The target is the macrophage migration inhibitory factor homolog from Wuchereria bancrofti.

Target sequence: PYFTIDTNKPQDSISSAFLKKAPNVVPKALGKPESYVSIHVNGGQPMVFGGSEDPCPVCVLKSIGCVGPKVNNSHAEKLYKLLADELKIPKNRCYIESVDIEASSMAFNGSTFG

Starting minibinder sequence: SAKRRLQRIFNRLYRRYTRDLRRARRRYRRAVRRGDGTKEELADRFYDAKDAIHKKYAALSERKAAGIDATALYTRHLYAFDQAFSAIPPD

Predicted complex (target, then binder):
């Protein structure tokens, strides 16, 4: 799986604690192994939400399975807590999109998973 | 062939992998019945045990595939581990 964050927070404000915790929190929430999780944070992006330049990241979680209407709220709870605790982002200024990817649509090490 | 032998090895590793995951879940379920910690603490320990098992078998699989041109076979094997990992939840 991978978790990407685009944010208007400066890149140098992204804590090392976040980068140490996210690779455990994300797959644990999904119920997937820590191997092969990718975390990517793009800081310093020009962004607004609701007419304000206050911190307003947009996040995408992509996974082969283990996302869907029965579990996405549970994942969001854990991800918003991670963002609040480690990046000081209020939950009411951040979208988190969950995307279910077909195994045949994701390649790794020279082959797709499907 | 080398591919057929590797497939037999992967089938055996998959059976051991799932066995070890189920053993970890039995330990977790016993801990829950005994009240050995909070729900969150016990689920966390269970996840860590599963992930340690995953790392062990992923390393074994990589070693067995070394030097064999079987990329699709290997990637499907890794996906099988991923599916088994997800299919053995704490509850």
């Amino acid at each position: 799986p991978y978790f990407t964050i685009d944010t208007n927070k400066p890149q140098d404000s992204i804590s090392s604690a976040f980068l140490k915790k996210a690779p455990n929190v994300v797959p644990k929430a999904l119920g997937k192994p820590e191997s092969y999780v990718s975390i990517h944070v793009n800081g310093g992006q020009p962004m607004v939400f609701g007419g304000s330049e206050d911190p307003c990241p947009v996040c995408v979680l992509k996974s082969i399975g283990c996302v869907g209407p029965k579990v996405n709220n549970s994942h969001a709870e854990k991800l918003y807590k991670l963002l609040a605790d480690e990046l000081k982002i209020p939950k009411n200024r951040c979208y988190i999109e969950s995307v279910d990817i077909e195994a045949s649509s994701m390649a790794f090490n020279g082959s797709t998973f499907g | 062939s080398a591919k057929r032998r590797l497939q037999r090895i992967f089938n055996r590793l998959y059976r051991r992998y799932t066995r070890d995951l189920r053993r970890a879940r039995r330990r977790y379920r016993r801990a829950v019945r005994r009240g050995d910690g909070t729900k969150e603490e016990l689920a966390d320990r269970f996840y860590d045990a599963k992930d340690a098992i995953h790392k062990k078998y992923a390393a074994l699989s990589e070693r067995k595939a070394a030097g064999i041109d079987a990329t699709a076979l290997y990637t499907r094997h890794l996906y099988a581990f991923d599916q088994a990992f997800s299919a053995i939840p704490p509850d």

All structures and outcomes are computed rather than measured, with each effect drawn from a comparison of predicted interfaces.

The first step swaps binder Thr75 to Tyr and Phe85 to Glu, both in helix 3. Thr75 rests against target Ser111 and Phe113, while Phe85 covers the target loop at Gly31, Lys32 and Pro33. The result is a large predicted loss, and the starting design remains the parent, the design on which the next step builds. The variant cannot be placed reliably on the target. Crowding at position 75 or a charge replacing the ring at 85 could be responsible.

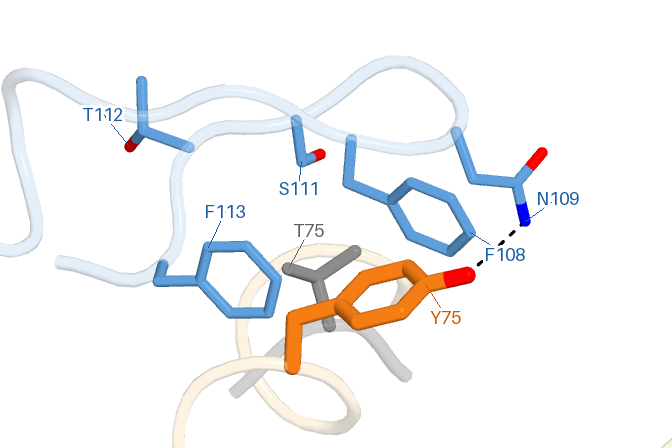
Binder Thr75 to Tyr, with the old side chain in gray, the new one in orange and target residues, including Ser111 and Phe113, in blue. Dashes in these pictures mark polar contacts in a single prediction; a bond that most other predictions lack is treated as absent in the text.

Step 2 swaps binder Tyr47 to Trp and Ala72 to Asn. Tyr47, in helix 2, lies against target Pro27, Lys28 and Glu34 and hydrogen-bonds to the Lys32 backbone; Ala72 only grazes target Ser111. The prediction is essentially unchanged, and the parent stays. Trp47 keeps the tyrosine's contacts and adds target Pro33, while Asn72 remains peripheral. Either aromatic side chain appears to suit position 47.

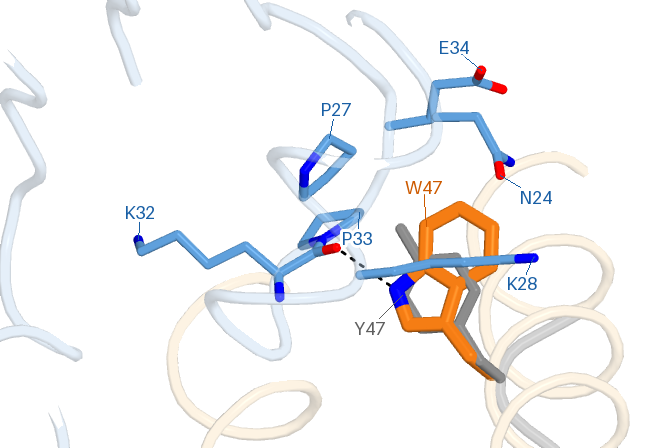
Binder Tyr47 to Trp, beside target Pro27, Lys28, Pro33 and Glu34.

Step 3 combines binder Asp44 to Trp, Asp82 to Met and Phe85 to Asp. The original aspartates form salt bridges with target Lys28 and Lys32, respectively, and Phe85 covers target Gly31 through Pro33. This design comes out far behind in the prediction and is dropped. No dependable binding arrangement emerges. As in the first step, an acid replaces Phe85, which casts suspicion on that swap without isolating it.

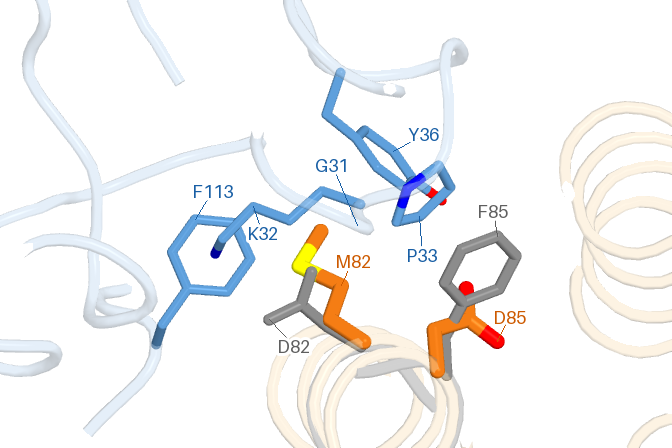
Binder Asp82 to Met and Phe85 to Asp, near target Gly31, Lys32 and Pro33.

In step 4, binder Tyr47 to Met and Phe85 to Gln replace two rings that contact the target between Pro27 and Glu34. The modelled interaction gets much weaker, so neither swap is kept. Met47 touches target Lys28, Gly31 and Lys32 but lacks the backbone hydrogen bond, and Gln85 reaches only Pro33. Binder Asp44 and Lys55 also lose their salt bridges. Broad rings probably seat the binder on this surface better than flexible chains do.

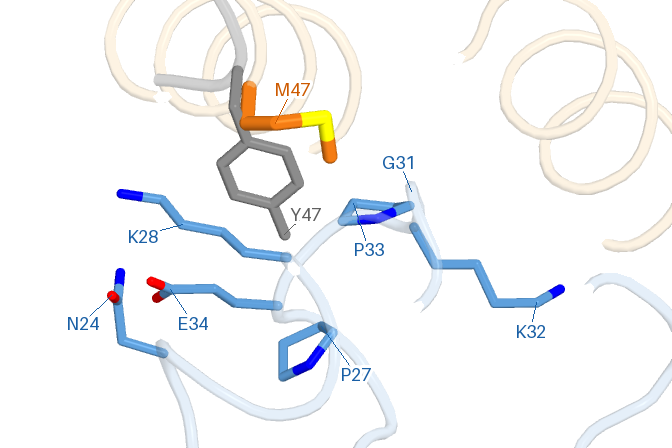
Binder Tyr47 to Met, with target Lys28, Gly31, Lys32 and Glu34.

Step 5 swaps binder Asp48 to Glu and Thr75 to Gln. Asp48 pairs with target Lys28, and Thr75 sits against target Ser111 and Phe113. A slight predicted loss leaves the parent in place. Glu48 keeps the salt bridge and hydrogen-bonds to target Asn24, but approaches the negative Glu34. Gln75 bonds to the target's Phe108 backbone and leaves Phe113. Charge repulsion or the lost nonpolar contact may outweigh the added hydrogen bonds.

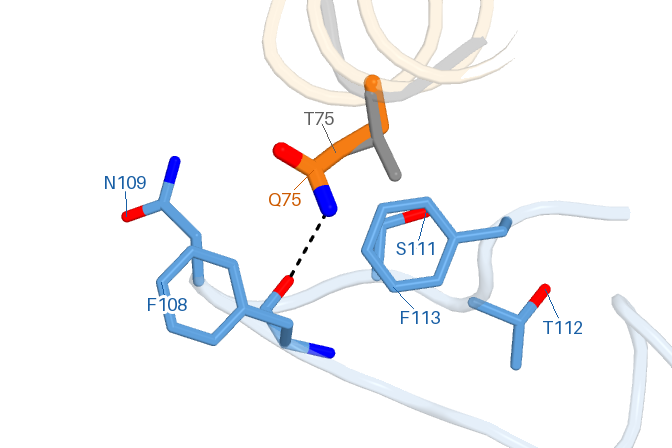
Binder Thr75 to Gln, beside target Phe108, Ser111 and Phe113.

Step 6 brings binder Phe46 to Leu, Asp51 to Asn and Asp82 to Ser. Phe46 has no lasting target contact, Asp51 bonds to the backbone of target Glu34 close to its like charge, and Asp82 pairs with target Lys32. Together the swaps are predicted to stabilize the complex, and this design becomes the parent. Asn51 keeps the backbone bond without the repulsion, a plausible source of the gain. Ser82 meets target Pro33 and binder His54 engages target Tyr36, although binder Asp48 and Lys55 lose their salt bridges.

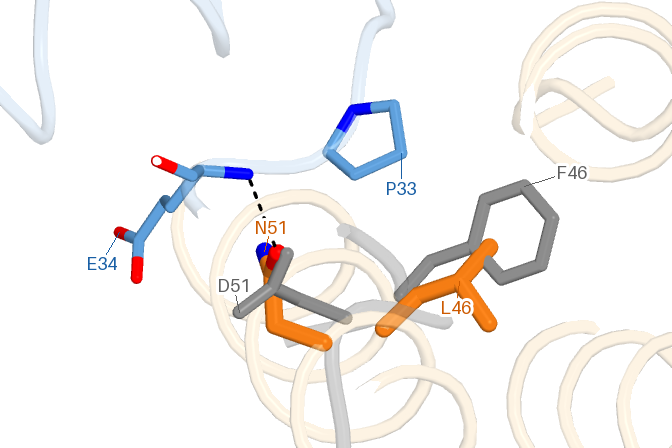
Binder Asp51 to Asn and Phe46 to Leu, with target Pro33 and Glu34.

Step 7 swaps binder Thr75 to Val and Ser82 to Asp. In this parent, Thr75 touches target Ser111 and Phe113 and bonds to the Phe108 backbone, while Ser82 touches target Pro33. The two designs come out about level in the prediction, and the parent is retained. Val75 preserves the packing without the hydrogen bond, and Asp82 regains its salt bridge to target Lys32. Neither polar contact seems decisive, unless their effects cancel.

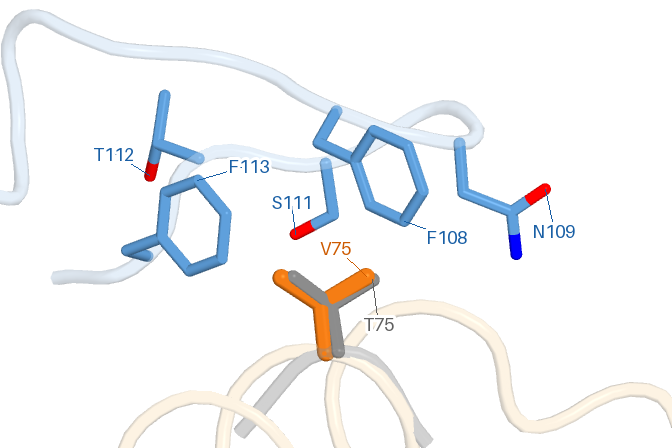
Binder Thr75 to Val, near target Phe108, Ser111 and Phe113.

Step 8 pairs binder Leu60 to Lys with Ser82 to Asp. Leu60 makes no consistent target contact, and Ser82 lies against target Pro33. The modelled interaction hardly changes, and neither swap is carried forward. Asp82 again pairs with target Lys32, while binder His54 loses target Tyr36. Position 82 apparently accepts either residue, which suggests that the gain in step 6 comes from the other swaps.

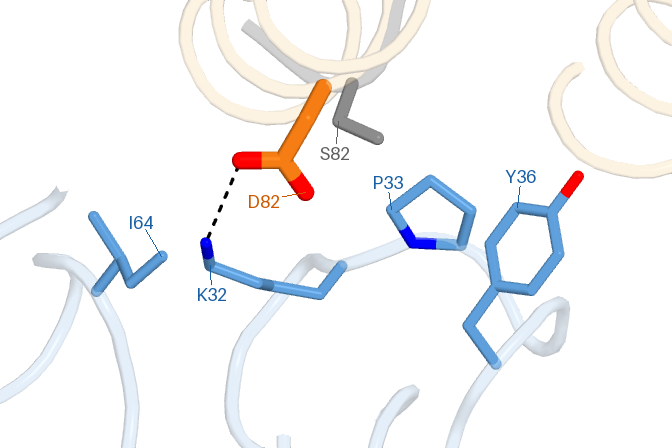
Binder Ser82 to Asp, with target Lys32, Pro33 and Tyr36.

Step 9 swaps binder Asn51 to Thr and Thr71 to Gln. Asn51 holds the backbone of target Glu34, and Thr71 rests on target Gly110. The variant is expected to be a weaker binder and is set aside. Thr51 only skims Glu34, and Gln71 makes faint contact with target Asn109 through Ser111. Threonine may be too short to make the backbone hydrogen bond that both Asp and Asn provide at 51.

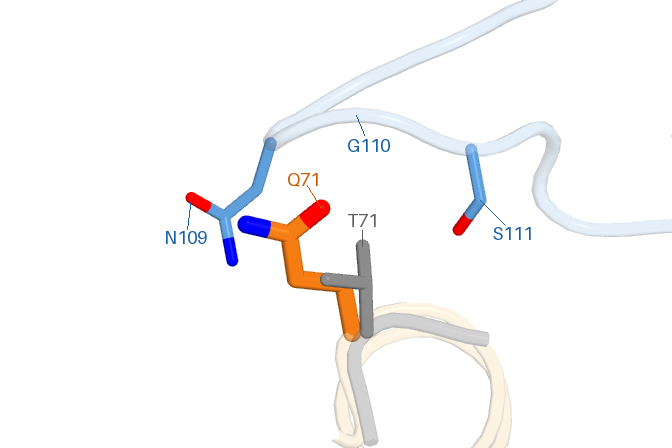
Binder Thr71 to Gln, beside target Asn109, Gly110 and Ser111.

Step 10 swaps binder Tyr14 to Leu and Thr71 to Asn. Tyr14, in helix 1, has no persistent target contact, whereas Thr71 touches target Gly110. The design comes out ahead in the prediction and is the new parent. Asn71 only brushes the target loop, but binder Ala72 gains a backbone hydrogen bond to target Ser111, and binder Leu78 meets target Phe108. Helix 3 may settle differently; the swapped residues' own contacts do not explain the gain.

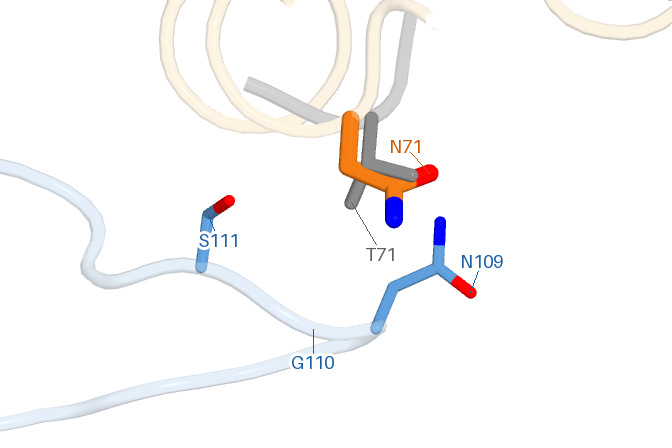
Binder Thr71 to Asn, beside target Asn109, Gly110 and Ser111.

In step 11, the binder swaps are Ala72 to Pro and Tyr79 to Arg. Ala72 has its backbone bond to target Ser111, and Tyr79 lies on the hydrophobic patch of target Ile64, Ala103 and Phe113. There is no clear predicted change, so the parent stays. Pro72 loses the bond. Arg79 gives up Ile64 but keeps the other contacts and bonds to the Phe113 backbone, while binder Asn71 bonds to the target's Asn109 backbone. These exchanges may roughly balance.

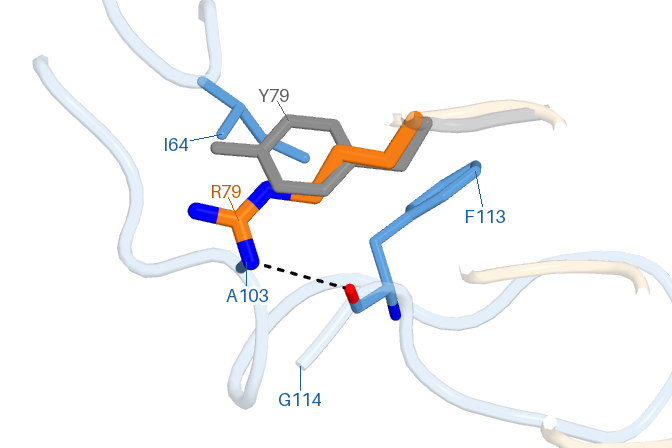
Binder Tyr79 to Arg, with target Ile64, Ala103 and Phe113.

Step 12 combines binder Asn51 to Trp, Asn71 to His and Ser86 to Leu. Asn51 and Ser86 bond to the target backbone at Glu34 and Gly31, respectively, and Asn71 lightly touches target Asn109 through Ser111. The swaps are predicted to destabilize the complex severely and are discarded. The bound arrangement is too uncertain to assign contacts. Bulky side chains may not fit where small polar ones approach the target backbone.

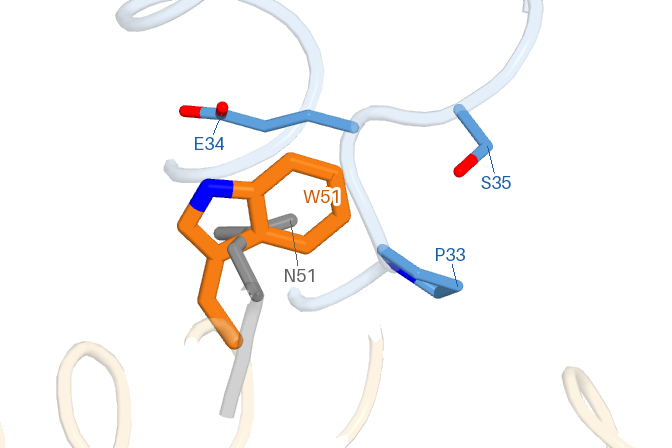
Binder Asn51 to Trp, near target Pro33, Glu34 and Ser35.

Step 13 swaps binder Tyr74 to Phe and Thr75 to Val. Tyr74 grazes target Asn109, while Thr75 contacts target Ser111 and Phe113 and bonds to the Phe108 backbone. The modelled interaction gets slightly stronger, and both swaps enter the parent. Phe74 stays marginal, and Val75 keeps Ser111 and Phe113. Binder Asn71 now bonds to both the backbone and side chain of target Asn109. Since Val75 brings no evident gain in step 7, the benefit may depend on Phe74 or on having Asn71 nearby.

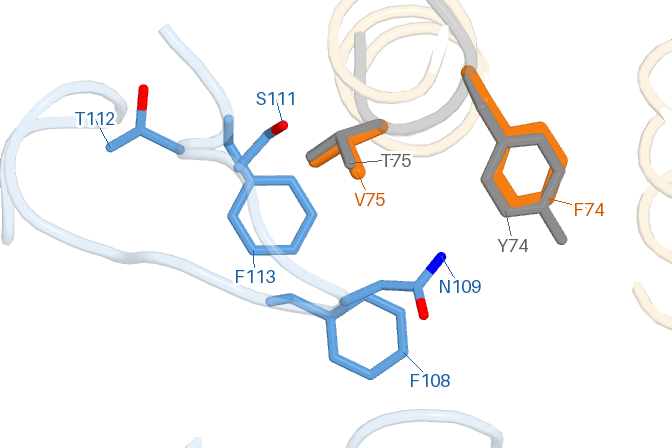
Binder Thr75 to Val and Tyr74 to Phe, with target Asn109, Ser111 and Phe113.

Step 14 swaps binder Asn71 to Thr and Tyr79 to Arg. Asn71 hydrogen-bonds to target Asn109 and Ser111, and Tyr79 covers target Ile64, Ala103 and Phe113. A predicted loss follows, leaving the parent unchanged. Thr71 merely rests on target Gly110, and Arg79 makes the same contacts as in step 11. Because arginine is tolerated there, the lost Asn71 bonds are the likelier cause.

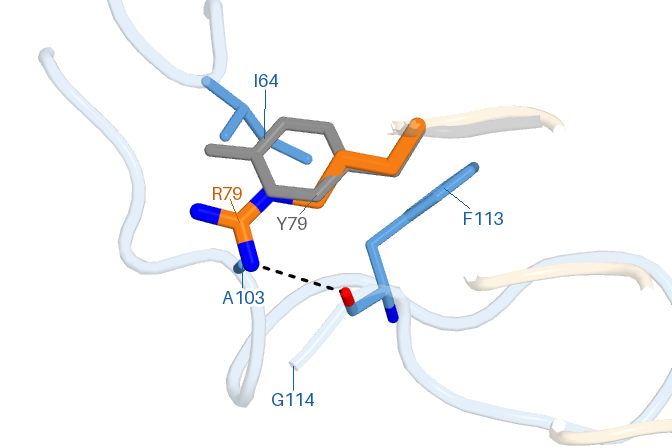
Binder Tyr79 to Arg, near target Ile64, Ala103, Phe113 and Gly114.

Step 15 pairs binder Asn71 to Thr with Val75 to Tyr. Asn71 bonds to target Asn109 and Ser111, and Val75 sits against target Ser111 and Phe113. The variant comes out behind in the prediction and is not kept. Tyr75 contacts target Phe108 and Phe113 and bonds to Asn109, but Thr71 scarcely reaches the loop. The ring's new contacts apparently fail to replace those of Asn71, and its bulk may add a cost.

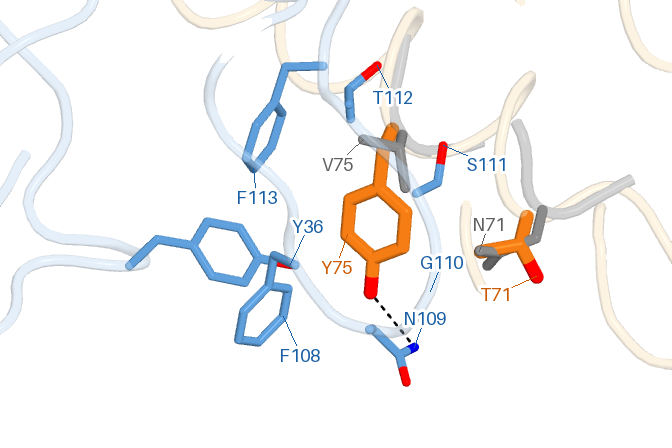
Binder Val75 to Tyr and Asn71 to Thr, with target Phe108, Asn109, Ser111 and Phe113.

The best design overall comes from step 13 and is expected to be a much stronger binder than the start. It carries Tyr14 to Leu, Phe46 to Leu, Asp51 to Asn, Thr71 to Asn, Tyr74 to Phe, Thr75 to Val and Asp82 to Ser, and its interface is predicted with confidence.

Final sequence: SAKRRLQRIFNRLLRRYTRDLRRARRRYRRAVRRGDGTKEELADRLYDAKNAIHKKYAALSERKAAGIDANALFVRHLYAFSQAFSAIPPD

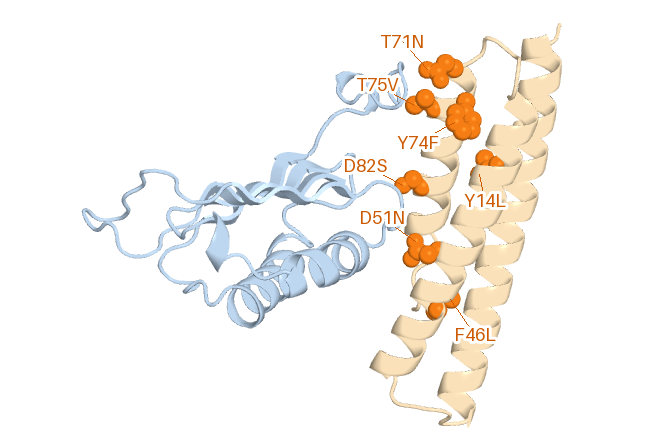
The final complex, with the target in pale blue, the binder in pale orange and side chains that differ from the start as orange spheres.

The predictions favor a binder that holds two regions of this target. Along target Lys28 through Tyr36, they favor aromatic side chains at binder positions 47 and 85, and a neutral Asn51 that bonds to the Glu34 backbone. Binder Asp44, His54 and Ser86 add supporting contacts, and position 82 accepts Ser or Asp. At the target loop from Phe108 to Gly114, they favor a hydrogen-bonding Asn at binder position 71 and a compact Val or Thr at 75. Binder Tyr79 covers the adjoining hydrophobic patch, where Arg offers no predicted advantage.

Because every step combines swaps, these preferences are inferences. The predictions argue against acidic or polar replacements for binder Phe85, loss of the ring at 47, negative charge near target Glu34, large side chains at binder positions 51 and 75, and swaps that give up the hydrogen bonds of Asn51 or Asn71.